# A nanobody against a stress-response A/B barrel protein

The target is a stress-response A/B barrel domain-containing protein from Gammaproteobacteria.

Target sequence: MIRHILLIKFKASVQSSQITAVKTLFETMPDKIEGVVDVEWGLNDSPEGMNKNFTHAVLMTFADEAARARYLPHPQHEALKEEFVPLLDDIIVFDYPV

Starting nanobody, numbered sequentially along the chain: EVQLVESGGGLVQPGGSLRLSCAASGFTLSTAFMSWVRQAPGKGLEWIGRIGPTGVTFYNPSLESLVTISRDNSKNTLYLQMNSLRAEDTATYYCARNADWGGKSVEDLDYWGQGTTVTVSS

Predicted starting complex, target first:
Amino acid sequence: MIRHILLIKFKASVQSSQITAVKTLFETMPDKIEGVVDVEWGLNDSPEGMNKNFTHAVLMTFADEAARARYLPHPQHEALKEEFVPLLDDIIVFDYPV
Amino acid sequence: EVQLVESGGGLVQPGGSLRLSCAASGFTLSTAFMSWVRQAPGKGLEWIGRIGPTGVTFYNPSLESLVTISRDNSKNTLYLQMNSLRAEDTATYYCARNADWGGKSVEDLDYWGQGTTVTVSS
Repeated sequence: MIRHILLIKFKASVQSSQITAVKTLFETMPDKIEGVVDVEWGLNDSPEGMNKNFTHAVLMTFADEAARARYLPHPQHEALKEEFVPLLDDIIVFDYPV
Repeated sequence: EVQLVESGGGLVQPGGSLRLSCAASGFTLSTAFMSWVRQAPGKGLEWIGRIGPTGVTFYNPSLESLVTISRDNSKNTLYLQMNSLRAEDTATYYCARNADWGGKSVEDLDYWGQGTTVTVSS
């Protein structure tokens, strides 16, 4: 399995309704794209003062490398990026095998 | 049951403007990718444009200067604003839900309204 982590900083102008829409798009991915096993969405509530203003996280799990390779160029993922990427001030992407 | 009901069609003079409405029921519009499509008499279907859940729009390049897609989530209603209408814009106009979220063609649509007819004539 592969973990795919997004740490997200939204632009200040982004509305809460837009953030909710992005959450729903990510959470729908297991039903839309074969090999997306699970998606988690969370607020950053770390108390240690090291969050660097990243406010949200996505943790996506792929079944294998082939599943990730299908996901990245997938039309449903491209449509998600068209909605999501314009809202970003910054993002960190971190992948690892498990 | 998913339903889409278009309204606001009618007769309009050349150079005029018209706003079409699409009332959605059976799903929440704010979570959907939605398209407008038209069919002129005796012609094929022409995809007009798409709006996504965060409000991002894409348009058919040939129509981009003439149309604006918007929605009102509180009314669960999609809109097509059309300006500077010409006789060639005479068509039946449909709203539809995208099965393929990234879809920019009529093949990517799974639920269709019945349509509303716009006639542009003197």

All structures here are computer models, and the effects on binding are predicted from them rather than measured.

## CDR2 beside target Glu83

The first trial, p.Gly52Phe, places an aromatic ring at a binder CDR2 position that only grazes target Glu83. The variant is predicted to bind far worse than the parent sequence, meaning the best design so far, and is discarded. No reliable pose emerges, possibly because the ring has no room beside the target helix.

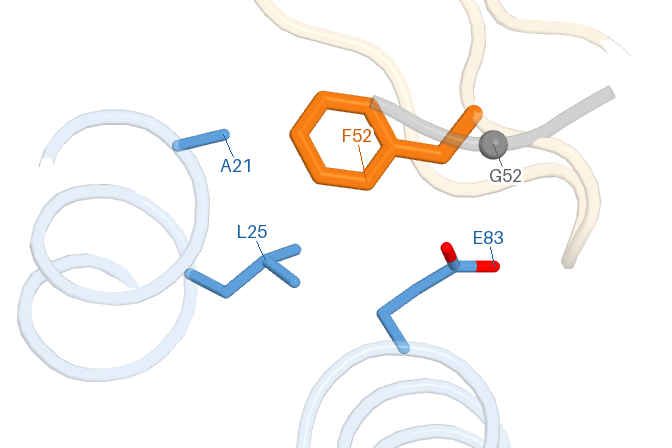
Binder p.Gly52Phe, with the old residue gray, the new one orange, and target Ala21, Leu25 and Glu83 blue. In every panel, a dashed line is a polar contact in that particular model; the text follows the consensus of the predictions, so the two can differ.

With p.Gly52Leu, the same glycine next to target Glu83 becomes a branched aliphatic residue. Predicted affinity falls sharply, and the binder's placement is again uncertain. The difficulty apparently extends beyond aromatic rings.

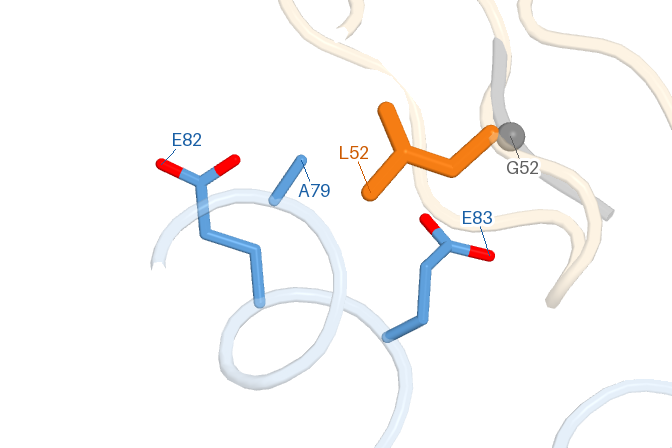
Binder p.Gly52Leu laid onto the parent pose, with target Ala79, Glu82 and Glu83.

Binder Gly55 also brushes target Glu83, and p.Gly55Arg gives it a long, positively charged side chain. The variant ranks about level with the parent sequence, which is retained. Arg55 forms hydrogen bonds to target Gln15 and Ser17, while binder Lys104 gains a salt bridge to target Glu82. These polar contacts may only repay the cost of displacing water and ordering flexible side chains.

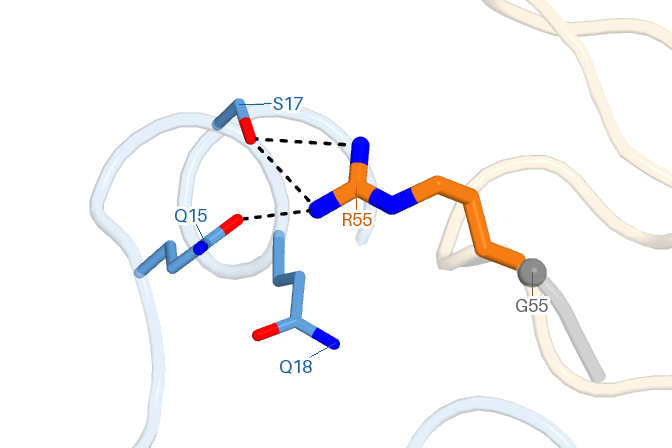
Binder p.Gly55Arg with target Gln15, Ser17 and Gln18.

## CDR3 and CDR2 along target Pro75 to Glu83

In binder CDR3, p.Ala99Thr enlarges a residue in faint contact with target Lys32 and Gln76. The substitution is computed to be neutral and is not kept. Thr99 finds no lasting partner. The binder's Lys104 bridge appears again, while its Thr31, Pro53 and Thr54 lose packing against target Thr24, Leu25 and Gln18, respectively. These changes may be minor or may cancel.

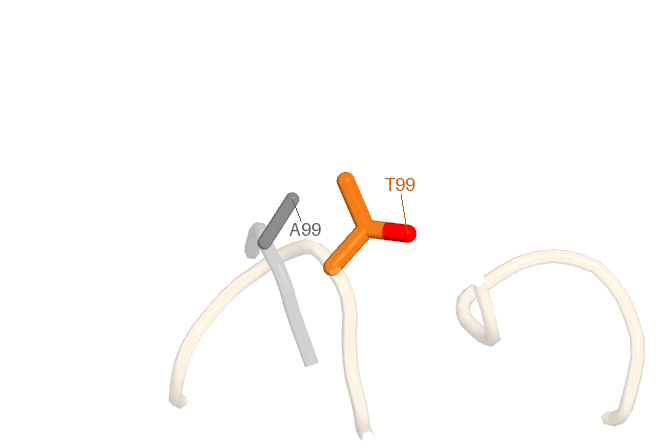
Binder p.Ala99Thr, with no target residue near enough to show.

The next trial, p.Gly52Asn, puts a modest polar side chain on the binder glycine bordering target Glu83. It ranks far lower and yields no dependable pose. Since asparagine fares like the hydrophobic residues, the position probably needs glycine's small size or backbone freedom.

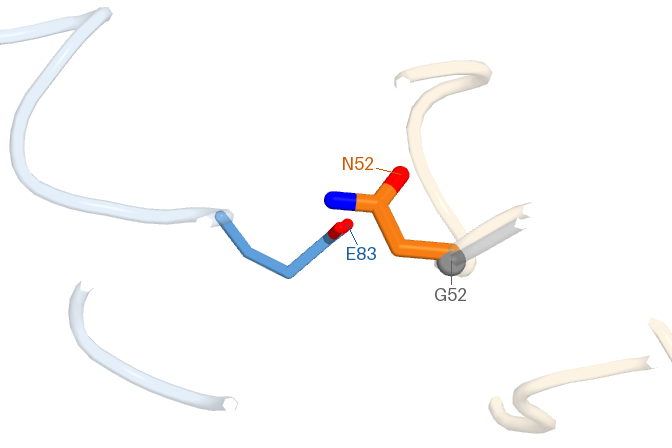
Binder p.Gly52Asn laid onto the parent pose, with target Glu83.

Binder Asp100 lightly touches target Pro75 and Gln76, and p.Asp100Glu lengthens it while preserving its charge. Predicted affinity is essentially unchanged, so aspartate stays. Glutamate makes the same marginal contacts, suggesting that the added reach finds nothing useful.

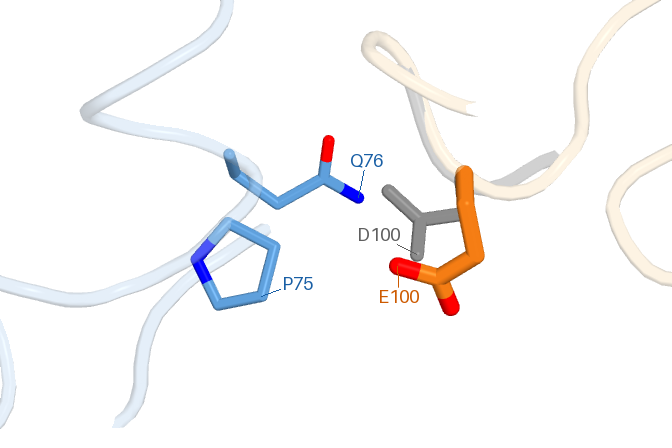
Binder p.Asp100Glu with target Pro75 and Gln76.

The substitution p.Phe58Leu replaces a binder CDR2 ring that rests against target Glu82. It is predicted to be harmless but is not adopted. Leu58 still lies against Glu82, so this contact seems not to require a ring. Elsewhere, the gains and losses match those seen with p.Ala99Thr.

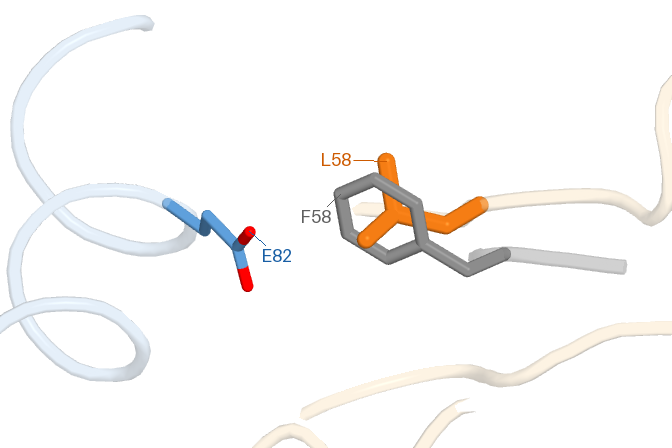
Binder p.Phe58Leu with target Glu82.

In p.Gly52Arg, a positive side chain replaces the binder glycine beside negatively charged target Glu83. The change is computed to be strongly unfavorable, and no trustworthy pose results. Opposite charge apparently cannot make up for the crowding or backbone strain that may affect every replacement tried here.

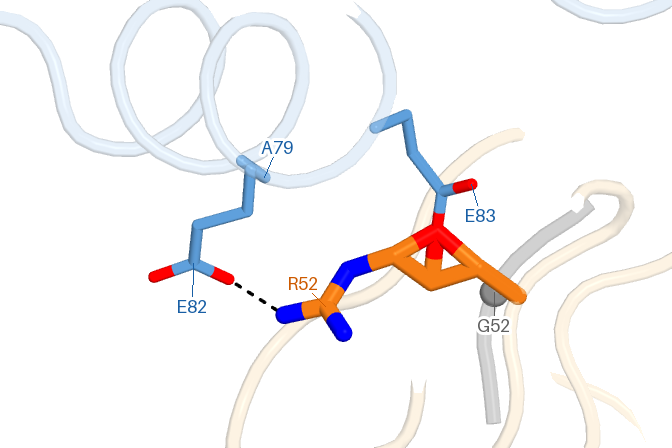
Binder p.Gly52Arg with target Ala79, Glu82 and Glu83.

## CDR1 and the target helices

Binder Phe33 lies against target Leu25, Ala79 and Glu83, and p.Phe33Val shortens it while keeping it hydrophobic. Predicted affinity falls steeply, so phenylalanine is retained. Val33 makes no persistent contact. Neighboring interactions also rearrange: among other changes, binder Trp101 loses target Thr28, and binder Asp100 gains a hydrogen bond to target Gln76. Valine is probably too short to span the helical surface that the ring covers.

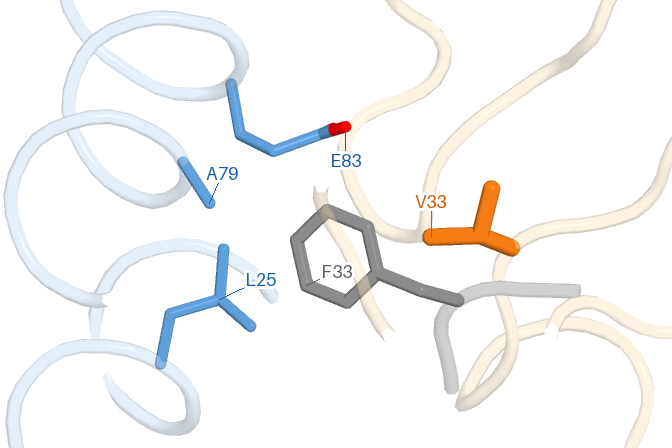
Binder p.Phe33Val with target Leu25, Ala79 and Glu83.

Nearby, p.Ser30Met extends a binder residue that just reaches target Ala21. The variant ranks alongside the parent sequence and is set aside. Met30 only skims target Thr20 and Ala21, presumably burying too little surface to matter.

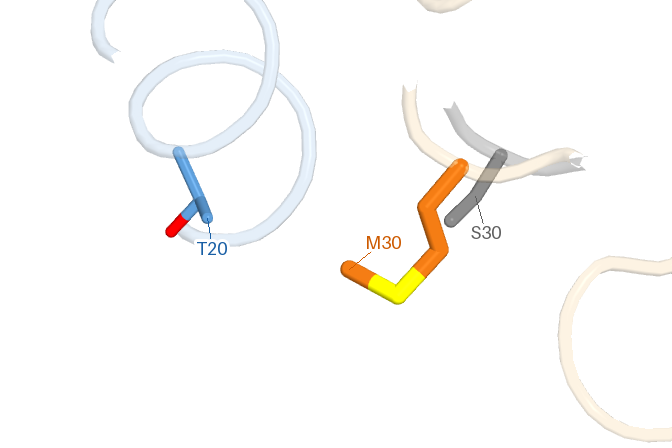
Binder p.Ser30Met with target Thr20.

## Around target Glu82 to Leu87

Binder Val56 sits against target Glu83, and p.Val56Ile adds one carbon to its branched side chain. The variant is predicted to bind better and becomes the parent sequence. Ile56 keeps the Glu83 contact and also reaches target Pro86. Binder Lys104 gains its bridge to target Glu82, while binder Thr54 loses packing against target Gln18. Because that bridge also appears in neutral trials, nonpolar contact with the proline ring is the likelier source of the gain.

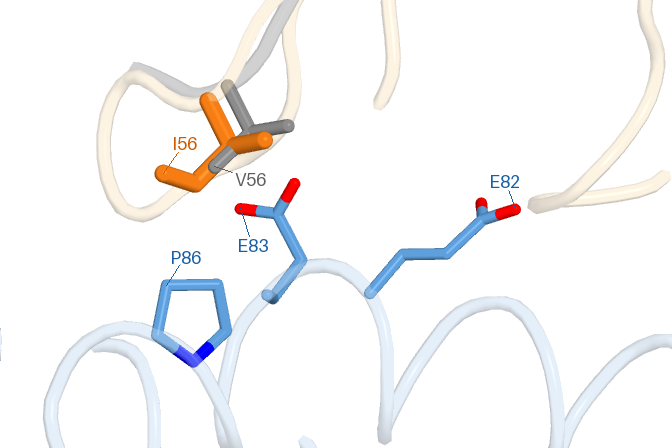
Binder p.Val56Ile with target Glu82, Glu83 and Pro86.

On this background, p.Lys104Arg exchanges the binder CDR3 residue that pairs with target Glu82 for another cation. Predicted affinity holds about steady, and lysine stays. Arginine forms the same salt bridge, suggesting that either charged group serves.

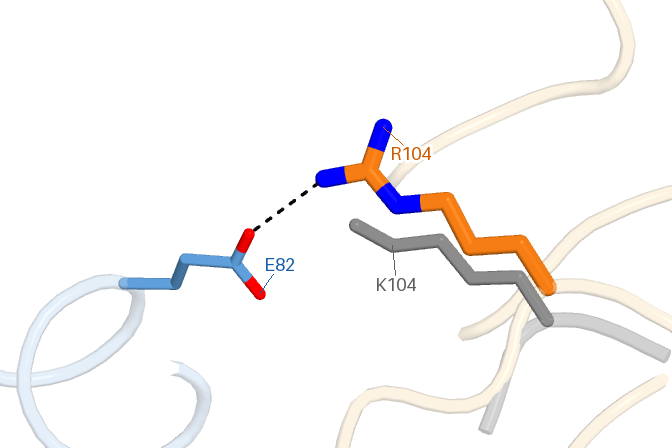
Binder p.Lys104Arg with target Glu82.

The trial p.Ile56Arg introduces charge where the binder's isoleucine meets target Glu83 and Pro86. It is predicted to be very harmful and is dropped. Arg56 still contacts Pro86 and donates a hydrogen bond to the backbone of target Glu82, but the binder shifts. Its Thr54 loses target Leu87 and the hydrogen bond to the Glu83 backbone, and its Trp101 loses target Leu25. A compact nonpolar residue seems to fit here without disturbing other contacts.

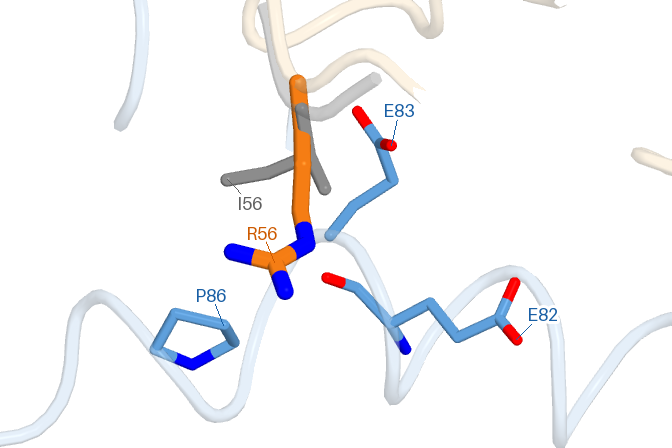
Binder p.Ile56Arg with target Glu82, Glu83 and Pro86.

Next, p.Thr54Tyr enlarges a binder residue whose backbone forms hydrogen bonds with target Gln18 and Glu83. Thr54 bonds to both the backbone and side chain of Glu83, and nestles against that residue and target Leu87. The variant ranks far lower than the parent sequence. It cannot be placed with confidence, plausibly because the ring is too large for the threonine's site.

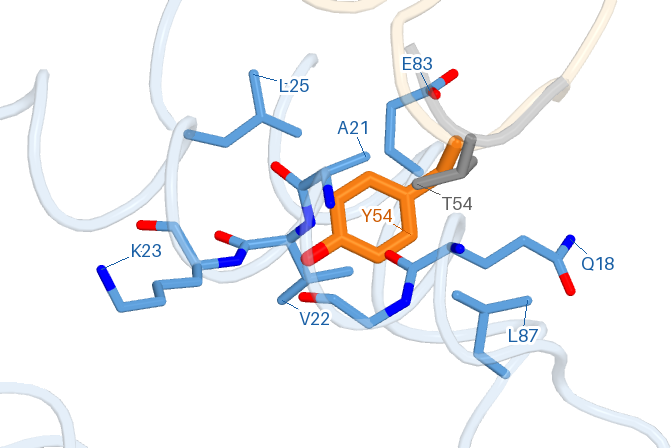
Binder p.Thr54Tyr laid onto the parent pose, with target residues including Gln18, Val22, Leu25, Glu83 and Leu87.

With p.Thr54Asn, a polar residue of similar size takes the threonine's place among target Gln18, Glu83 and Leu87. This variant is predicted to bind much worse, so threonine remains. Asn54 leans on Gln18 and keeps the backbone-mediated bonds with Glu83, but loses the other hydrogen bonds and the packing against Glu83 and Leu87. Binder Ile56 and Lys104 also lose their contacts with target Pro86 and Glu82, respectively. Both replacements suggest that the site suits threonine's compact pairing of hydroxyl and methyl groups.

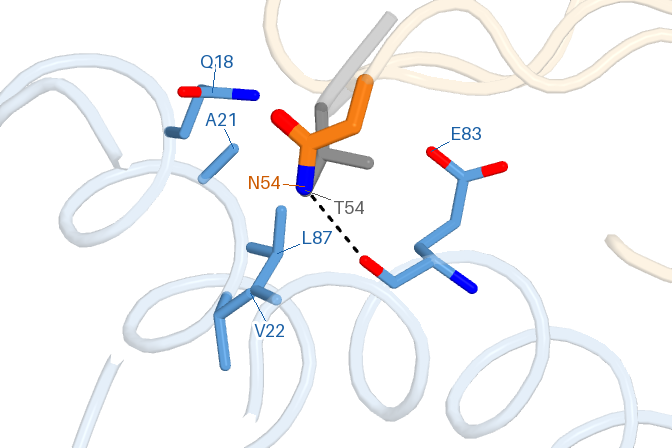
Binder p.Thr54Asn with target Gln18, Ala21, Val22, Glu83 and Leu87.

## The CDR1 side of the interface

Binder Thr28 has no stable contact with the target, and p.Thr28Glu gives it a negative charge. The substitution is computed to be neutral and is left out. Glutamate likewise finds no partner, which probably explains the indifference.

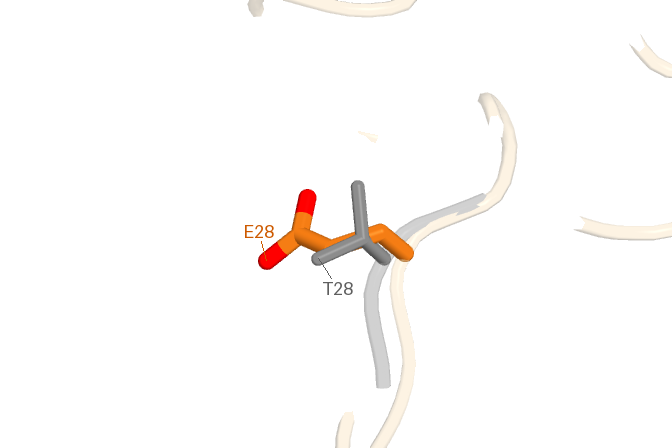
Binder p.Thr28Glu, with no target residue near enough to show.

Binder Thr31 touches target Thr24 in the starting design but has no consistent contact in the current parent sequence; p.Thr31Met makes it longer and more hydrophobic. Predicted affinity rises, and Met31 joins Ile56 in the parent sequence. The methionine settles against target Thr24 and Leu25, while binder Asp100 gains packing against target Gln76. Met31 probably extends the nonpolar patch that binder Phe33 and Trp101 form around target Leu25.

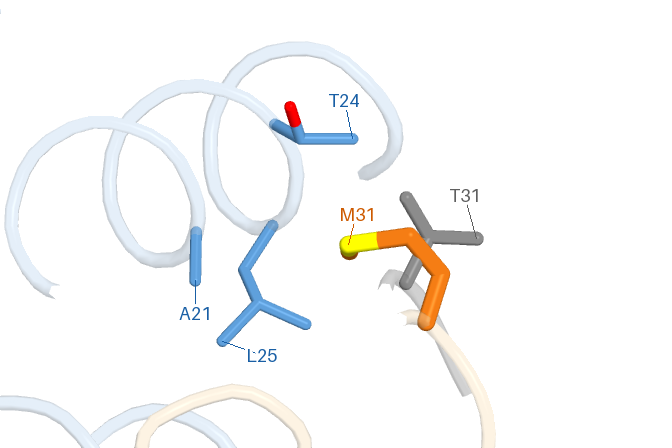
Binder p.Thr31Met with target Ala21, Thr24 and Leu25.

## CDR2 opposite target Glu82

Binder Arg50 forms a salt bridge with target Glu82, and p.Arg50Ile makes it shorter and uncharged. The variant ranks about the same, and the parent sequence stands. Ile50 makes no sustained contact, and binder Phe33 loses target Ala79. The bridge may contribute little overall, perhaps because binder Lys104 also pairs with Glu82.

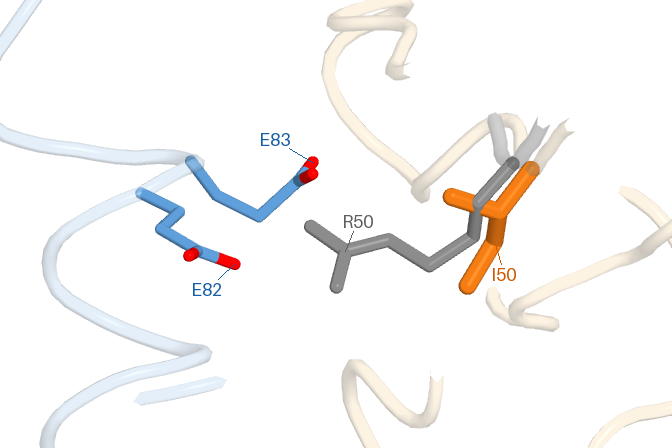
Binder p.Arg50Ile with target Glu82 and Glu83.

## The whole interface

The best design carries p.Thr31Met + p.Val56Ile. It is predicted to bind better than the starting nanobody, and its interface is modelled with confidence.

Final sequence: EVQLVESGGGLVQPGGSLRLSCAASGFTLSMAFMSWVRQAPGKGLEWIGRIGPTGITFYNPSLESLVTISRDNSKNTLYLQMNSLRAEDTATYYCARNADWGGKSVEDLDYWGQGTTVTVSS

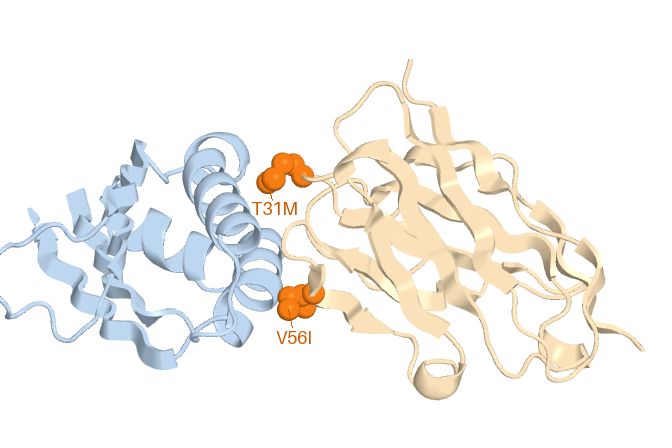
The final complex, with the target pale blue, the binder pale orange, and the side chains from p.Thr31Met + p.Val56Ile as orange spheres.

The predictions favor a binder that covers the target's helical face around Leu25 and Glu83 with closely fitting side chains. Binder position 33 favors phenylalanine's broad ring over a short valine, position 54 favors threonine for both hydrogen bonding and packing, and position 52 favors glycine. Binder Trp101 contacts target Leu25, Thr28, Met29, Lys32 and Gln76 and appears central, although no substitution tests it.

The predicted gains come from extending nonpolar side chains onto adjacent surface: binder Met31 onto target Thr24 and Leu25, and binder Ile56 onto target Pro86. Contacts with target Glu82 are more forgiving, individually tolerating isoleucine at binder position 50, leucine at 58 or arginine at 104. The substitutions tried at binder positions 28, 30, 55, 99 and 100 offer no clear computed benefit, even where they add hydrogen bonds. The predictions argue against giving binder Gly52 a side chain, shrinking Phe33, replacing Thr54, or putting a long, charged residue at position 56.